Side-chain swaps in a minibinder against a Delftia nitrile hydratase beta subunit domain-containing protein

The starting design is a 90-residue minibinder that meets its target, a nitrile hydratase beta subunit domain-containing protein from Delftia, through two helices and the loop between them. Nothing here has been made or tested, so all structures and binding effects are predictions.

Target sequence: MPAMPIDPTHPKHTVHQRVVAGFAGHWKAHGDKYPQRFRLPPEELYHLDHVMHKGEHPGTMWGVPLDADPNTRGEMIAIDGTVVSIAPADPAPAA

Starting design: MKKKRKMTKKEYKEFFDSFKSDGKSFIDDIADGNLDMDLEESKRFLVSMYENEYEKAKLKFDGIDEKEMEKQYKKIMKILIKKYKKEFGQ

The predicted pose of the binder on its target:
């Protein structure tokens, strides 16, 4: 399956897409299960909570906790406790 | 651990509004190309979403009305499946 397009300059295509990709990857790897939680840089969590989700379910996405962590670029904690990176992709080199 | 209390009518409404909103967001992500799931896989994803939320509610509240939960779950699932079929023509 081709990877979802990621545009690091577009807010929806950075933090939201990365969390969604985390859900999808976990789903396939762990027998249709959800991860324990996500850890996001505080500024990305704020954006996801207040700009994208409009404050409707602060600190969660699809019922899964989102934790602020200033020392990560983005992590998913799988159901078995494994830490999986969901850090933003660096811009691809043109060649 | 302190004694659990009963879920209020407002809290039932919030639970179901949240599930419906999350389900619509999930289907929108498929429509936007952020996820690639067919109808059957999408149903399982939504079931897991609901079960996760229901388990959390059981940990927080006592005496949850299981008939009301099932009734609203089925109603919301029909809405979400209809939305999926509208987006993808199934």
């Amino acid at each position: 399956m081709p990877a979802m397009p990621i545009d690091p300059t577009h807010p929806k295509h950075t933090v939201h897409q990365r969390v969604v990709a985390g859900f999808a990857g976990h789903w396939k790897a762990h027998g249709d299960k959800y991860p324990q939680r996500f850890r996001l840089p505080p500024e990305e969590l704020y954006h996801l909570d207040h700009v994208m989700h409009k404050g409707e379910h602060p600190g969660t996405m699809w019922g899964v906790p989102l934790d602020a962590d200033p020392n990560t670029r983005g992590e998913m904690i799988a159901i078995d406790g494994t830490v999986v990176s969901i850090a933003p992709a660096d811009p691809a080199p043109a060649a | 651990m302190k004694k659990k209390r009963k879920m209020t009518k407002k809290e039932y409404k919030e639970f179901f509004d949240s599930f419906k909103s999350d389900g619509k967001s999930f289907i929108d992500d498929i429509a936007d190309g952020n996820l690639d799931m067919d109808l059957e896989e999408s149903k399982r994803f939504l079931v897991s979403m609901y079960e996760n939320e229901y388990e959390k509610a059981k940990l927080k509240f006592d005496g949850i009305d299981e008939k009301e939960m099932e009734k609203q779950y089925k109603k919301i699932m029909k809405i979400l499946i209809k939305k999926y079929k509208k987006e993808f023509g199934q």

On binder helix 1, D22, S25, F26 and D29 gather around target W62, and D29 also hydrogen-bonds to target H16. The loop's N34, L35 and M37 reach the target helix carrying Q17, V20 and W27. On helix 2, F45 and M49 lie against the target's aromatic Y34 and W62, while R44 forms a salt bridge with target D32. Each candidate below swaps binder residues in the best design so far and is compared with it.

1. What does S21->P do in helix 1? Result: Predicted binding is greatly reduced. The serine only grazes target E56, yet with proline the binder cannot be placed reliably. Proline lacks a backbone NH and may distort the helix that faces target W62.

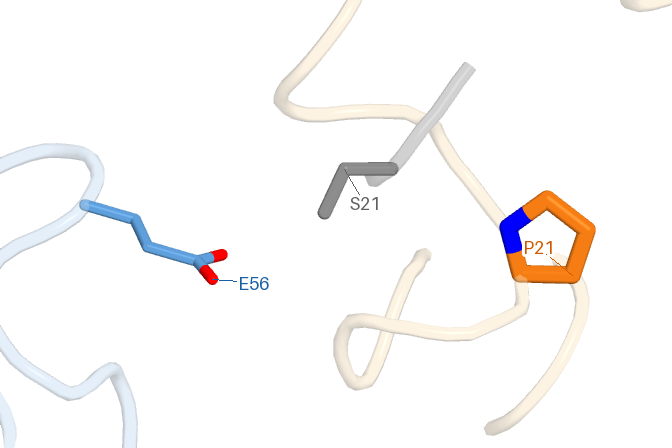
S21->P near target E56, with the candidate overlaid on the earlier pose; in close-ups the old side chain is gray, the new one orange and target residues blue. In every panel, a dashed line is a polar contact in that particular model; only those that persist from model to model count as bonds in the text.

2. How does E41->W fare in helix 2? Result: It reduces predicted binding. The glutamate brushes target W27, whereas the tryptophan rests against it. The added aromatic contact brings no benefit, perhaps because this peripheral position suits a polar side chain.

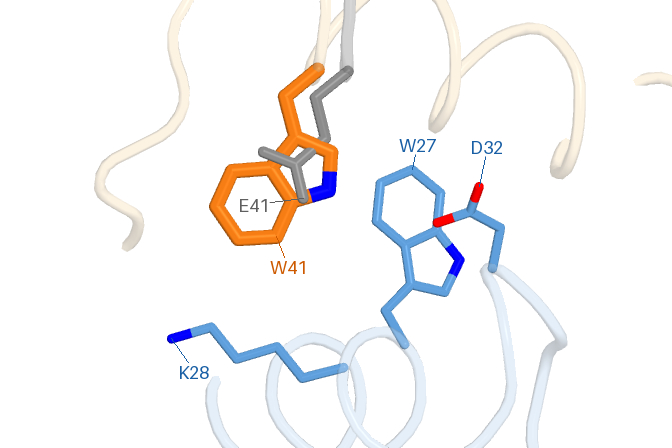
E41->W with target W27, K28 and D32.

3. What about S25->L/E41->V? Result: Predicted binding falls sharply. Leucine cannot keep the serine's hydrogen bond to target W62 and leans on target H53 instead, while V41 has no lasting contact. Binder S21 and D22 gain hydrogen bonds to target E56 and H57, but D29 leaves W62. The lost serine bond is a plausible cause, though neither swap is tried alone.

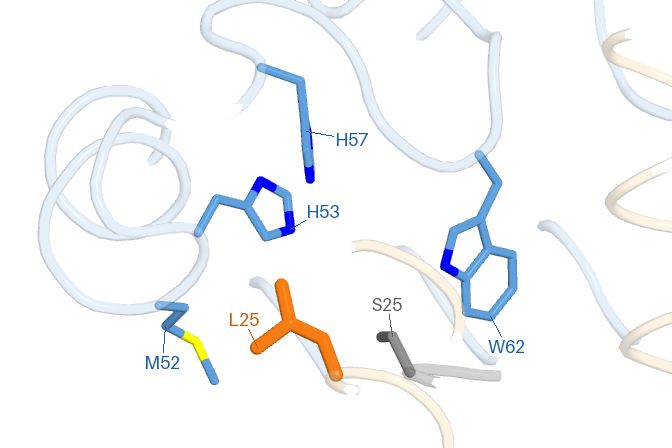
S25->L with target M52, H53, H57 and W62.

4. What follows from L35->I in the loop? Result: Predicted binding is essentially unchanged, and leucine stays. Isoleucine still meets target V20 and W62 but gives up A24, suggesting that either hydrophobic shape can serve here.

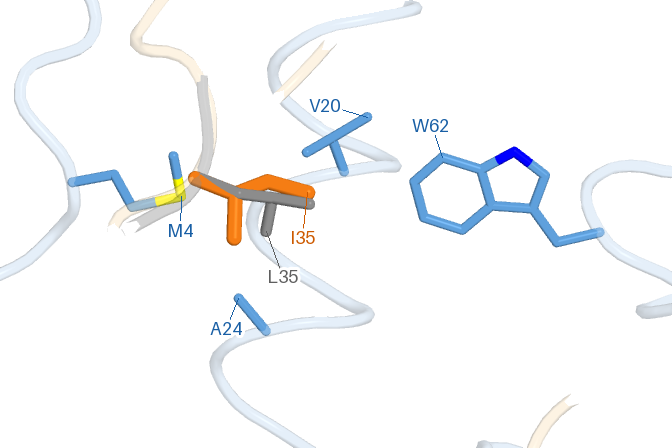
L35->I with target M4, V20, A24 and W62.

5. How does the helix 2 pair E41->D/E53->K compare? Result: Predicted binding is improved, and both swaps are carried forward. Before and after, position 41 only skims target W27, and position 53 skims target W62 and G63. Binder D29 and S48 lose packing against target W62 and W27, respectively. The contacts do not explain the gain, and neither swap can take sole credit.

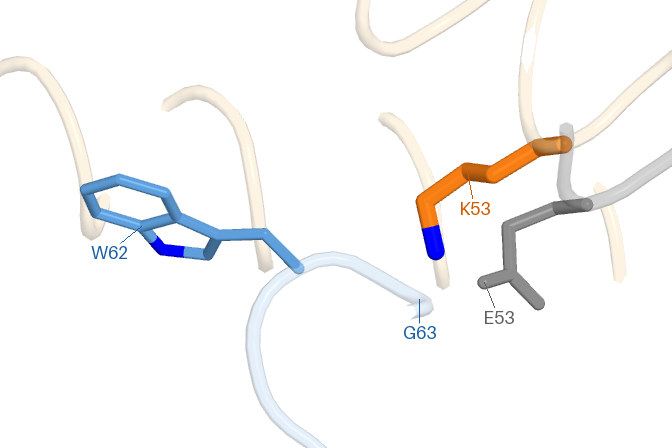
E53->K with target W62 and G63.

6. What happens with S25->I/R44->F, one swap in each helix? Result: There is a large reduction in predicted binding, and no dependable pose emerges. Isoleucine cannot supply the serine's hydrogen bond to target W62, nor phenylalanine the arginine's salt bridge to target D32. Either loss could matter.

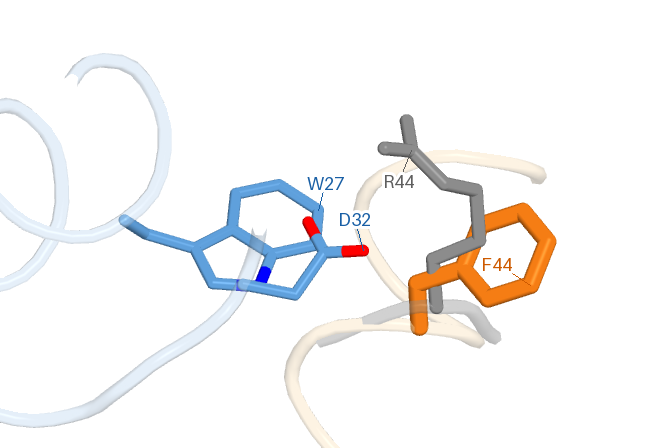
R44->F with target W27 and D32.

7. And D22->V/D29->L in helix 1? Result: Predicted binding is much reduced. V22 still touches target W62, but L29 trades the hydrogen bond to target H16 for contact with H13, Q17 and V20. The binder shifts, and its S25 and F26 lose hold of W62. The aspartates may help fix the helix's position.

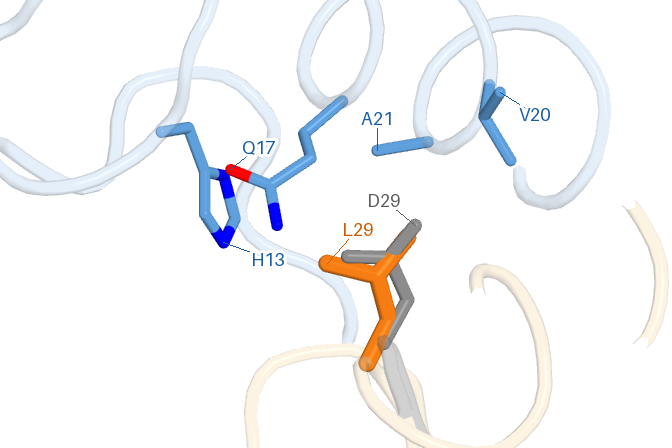
D29->L with target H13, Q17, V20 and A21, the old binder overlaid on the new pose.

8. What does F26->E do in helix 1? Result: It improves predicted binding and joins the best design so far. Glutamate lies against target W62 as phenylalanine did, although binder M49 loses a backbone hydrogen bond to target Y34. A ring is evidently unnecessary here, but the contacts leave the gain unexplained.

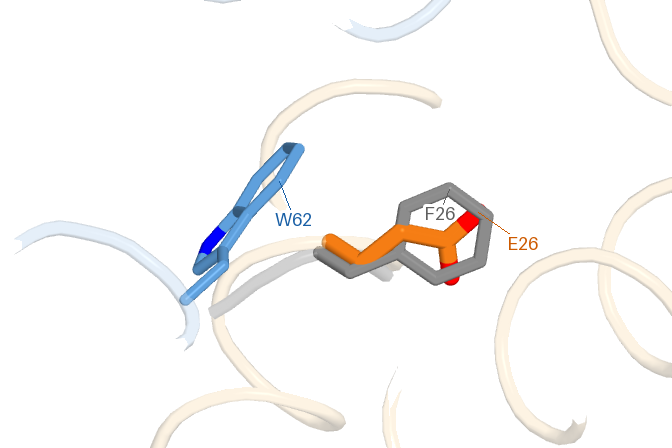
F26->E with target W62.

9. How does M49->W fare in helix 2? Result: Predicted binding drops steeply. The flexible methionine fits against target Y34 and W62, while the tryptophan candidate has no trustworthy pose. Its large, rigid ring system probably crowds that space.

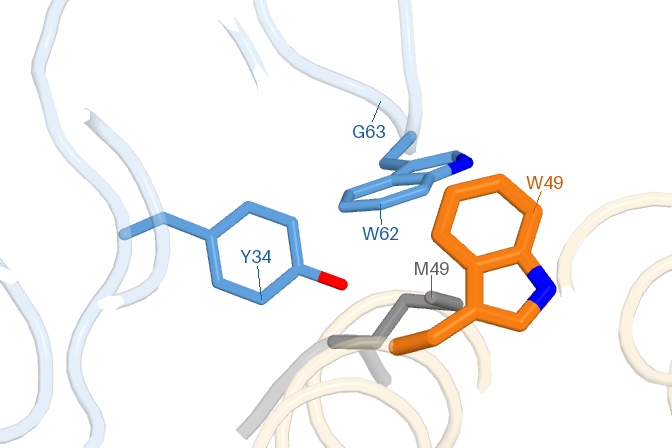
M49->W with target Y34, W62 and G63.

10. What comes of N34->V/F45->L, in the loop and helix 2? Result: The pair greatly reduces predicted binding. V34 exchanges a hydrogen bond to target Q17 for contact with H16 and V20. L45 keeps target W27 and the backbone bond to Y34, and now touches target D32, but loses the phenylalanine's packing with F23, Y34 and W62. Leucine may fill this aromatic cluster poorly, though the loop swap could also contribute.

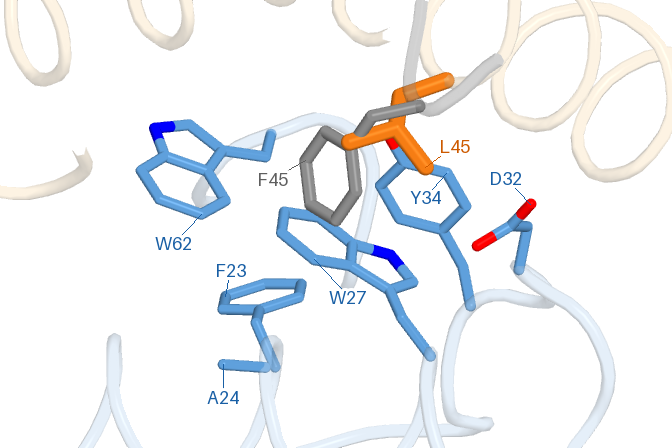
F45->L with target F23, A24, W27, D32, Y34 and W62.

11. What about D29->E/Y54->R, one in each helix? Result: Predicted binding is reduced. The longer E29 retains the hydrogen bond to target H16 and also reaches V20 and W62, while position 54 makes no stable contact either way. On helix 2, S48 loses a hydrogen bond to target W27 and N52 leaves target Y34, which may outweigh the additions.

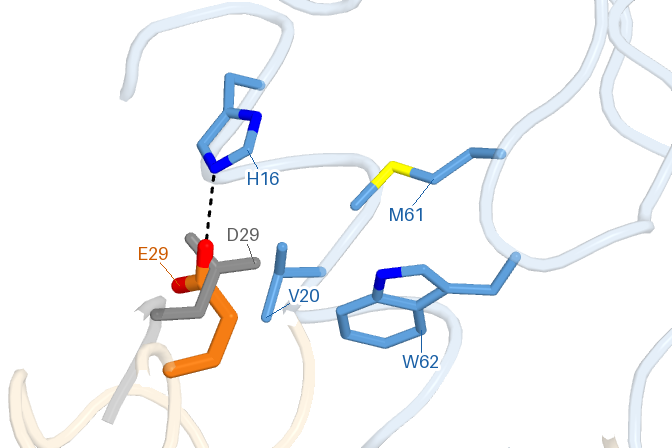
D29->E with target H16, V20, M61 and W62.

12. How does E26->V/D41->E compare? Result: Predicted binding improves, making this the best design so far. V26 keeps the contact with target W62, and position 41, back to its starting glutamate, still just grazes target W27. A compact nonpolar side chain may suit the tryptophan's surface better than a charged one, but the swaps' effects cannot be separated.

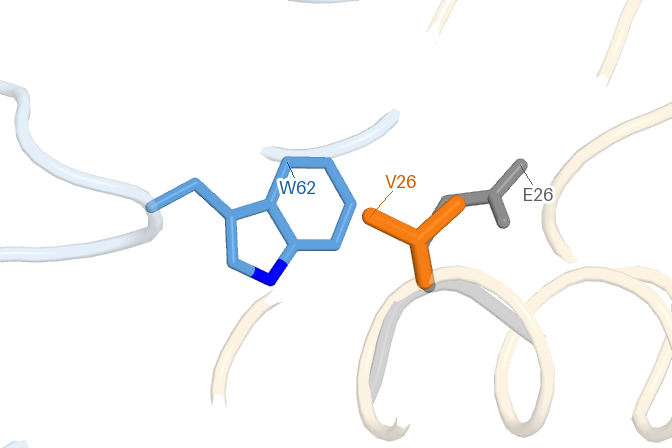
E26->V with target W62.

13. What happens with D32->G/F45->M, in helices 1 and 2? Result: This candidate has reduced predicted binding. Binder position 32 has no persistent contact with either residue, though glycine could loosen the helix. Like leucine, M45 touches target W27 and D32 and keeps the backbone bond to Y34, but no longer nestles against Y34 and W62. This again suggests that the ring matters.

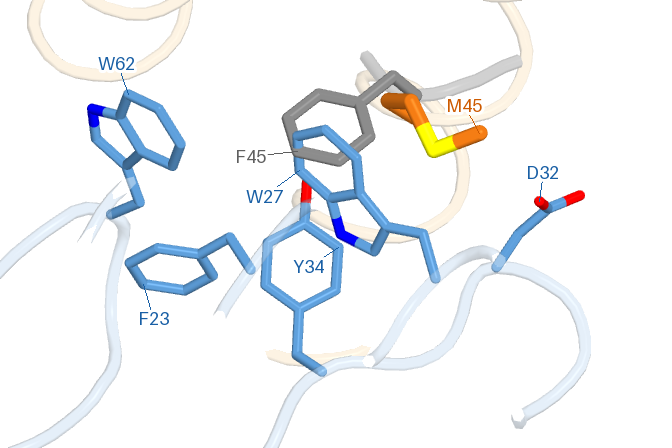
F45->M with target F23, W27, D32, Y34 and W62.

14. And F45->D/M49->A in helix 2? Result: A large loss in predicted binding follows. D45 touches target W27 and hydrogen-bonds to Y34, and A49 still meets Y34, but neither reaches W62 and the pose moves. Shrinking both side chains and adding a charge probably leaves the aromatic patch poorly covered.

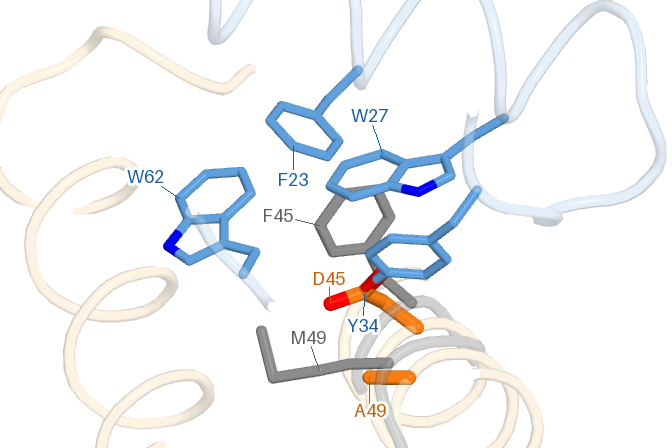
F45->D/M49->A with target F23, W27, Y34 and W62.

15. What does D22->K/V26->I do in helix 1? Result: Predicted binding is reduced. Both positions stay against target W62, and binder D29 regains contact with it. The charge reversal or the added bulk could be responsible, but the contacts do not say.

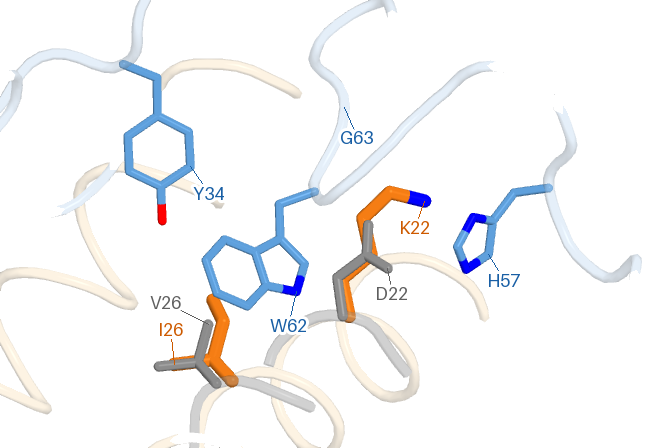
D22->K/V26->I with target Y34, H57, W62 and G63.

16. How does R44->N/K53->Y fare in helix 2? Result: Predicted binding is sharply reduced. The short, neutral N44 still touches target W27 but forfeits the salt bridge to target D32, and binder S48 loses its hydrogen bond to W27. Y53 settles against target G63. The missing salt bridge is a likely contributor, although the tyrosine may share the blame.

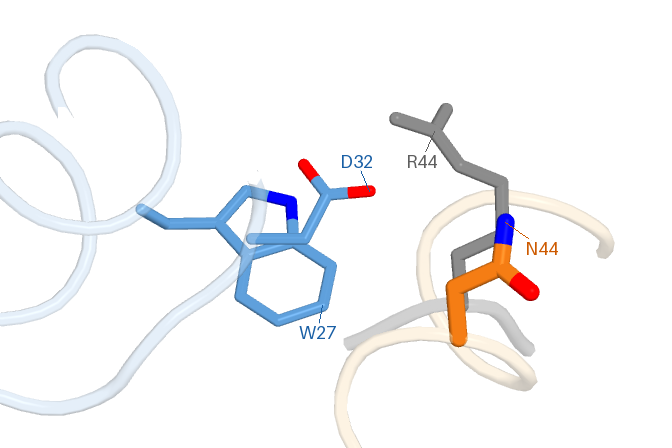
R44->N with target W27 and D32.

17. What follows from D22->Y/S48->L, one in each helix? Result: Predicted binding is far lower, with no credible pose. Tyrosine adds bulk where the aspartate met target W62, and leucine removes the hydroxyl from a serine that hydrogen-bonded to target W27 and the backbone of target D32. Crowding, lost bonds or both could be the cause.

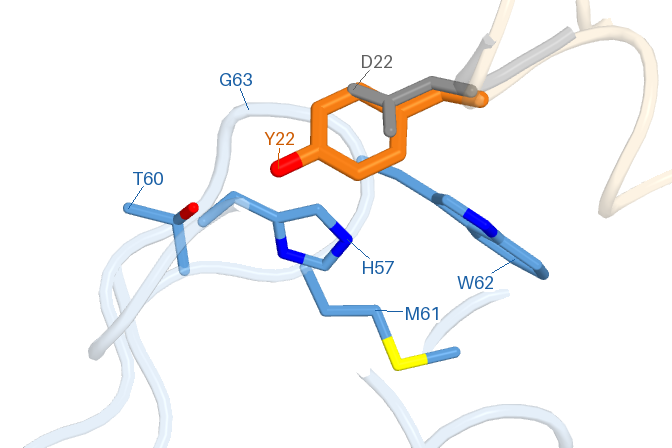
D22->Y with target H57, T60, M61, W62 and G63, the candidate overlaid on the earlier pose.

The best design overall is candidate 12, which differs from the start by F26->V/E53->K. Its predicted binding is greatly improved over the start, and its interface is modelled with confidence.

Final design: MKKKRKMTKKEYKEFFDSFKSDGKSVIDDIADGNLDMDLEESKRFLVSMYENKYEKAKLKFDGIDEKEMEKQYKKIMKILIKKYKKEFGQ

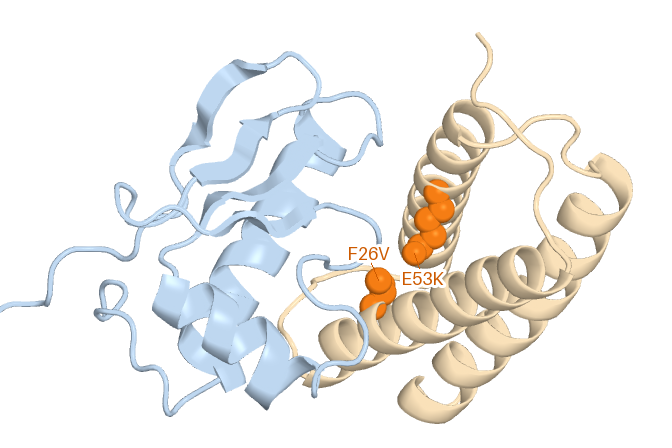
The final complex, with the target pale blue, the binder pale orange and side chains that differ from the start as orange spheres.

What does this target want from a binder? The predictions favor covering its aromatic W27, Y34 and W62 with phenylalanine at binder position 45 and flexible methionine at 49. Compact valine at 26 suits the contact with target W62, and leucine or isoleucine at 35 serves against target V20. At the periphery, the favored design has glutamate at 41 and lysine at 53.

They also favor keeping the surrounding polar residues: binder D22 and S25 at target W62, D29 at target H16, N34 at target Q17, R44 at target D32, and S48 at target W27 and the D32 backbone. Evidence for these comes from paired swaps, so their individual importance is uncertain. The changes to avoid are proline at 21, tryptophan at 41 or 49, loss of the ring at 45, and trading hydrogen bonds or the salt bridge for hydrophobic bulk.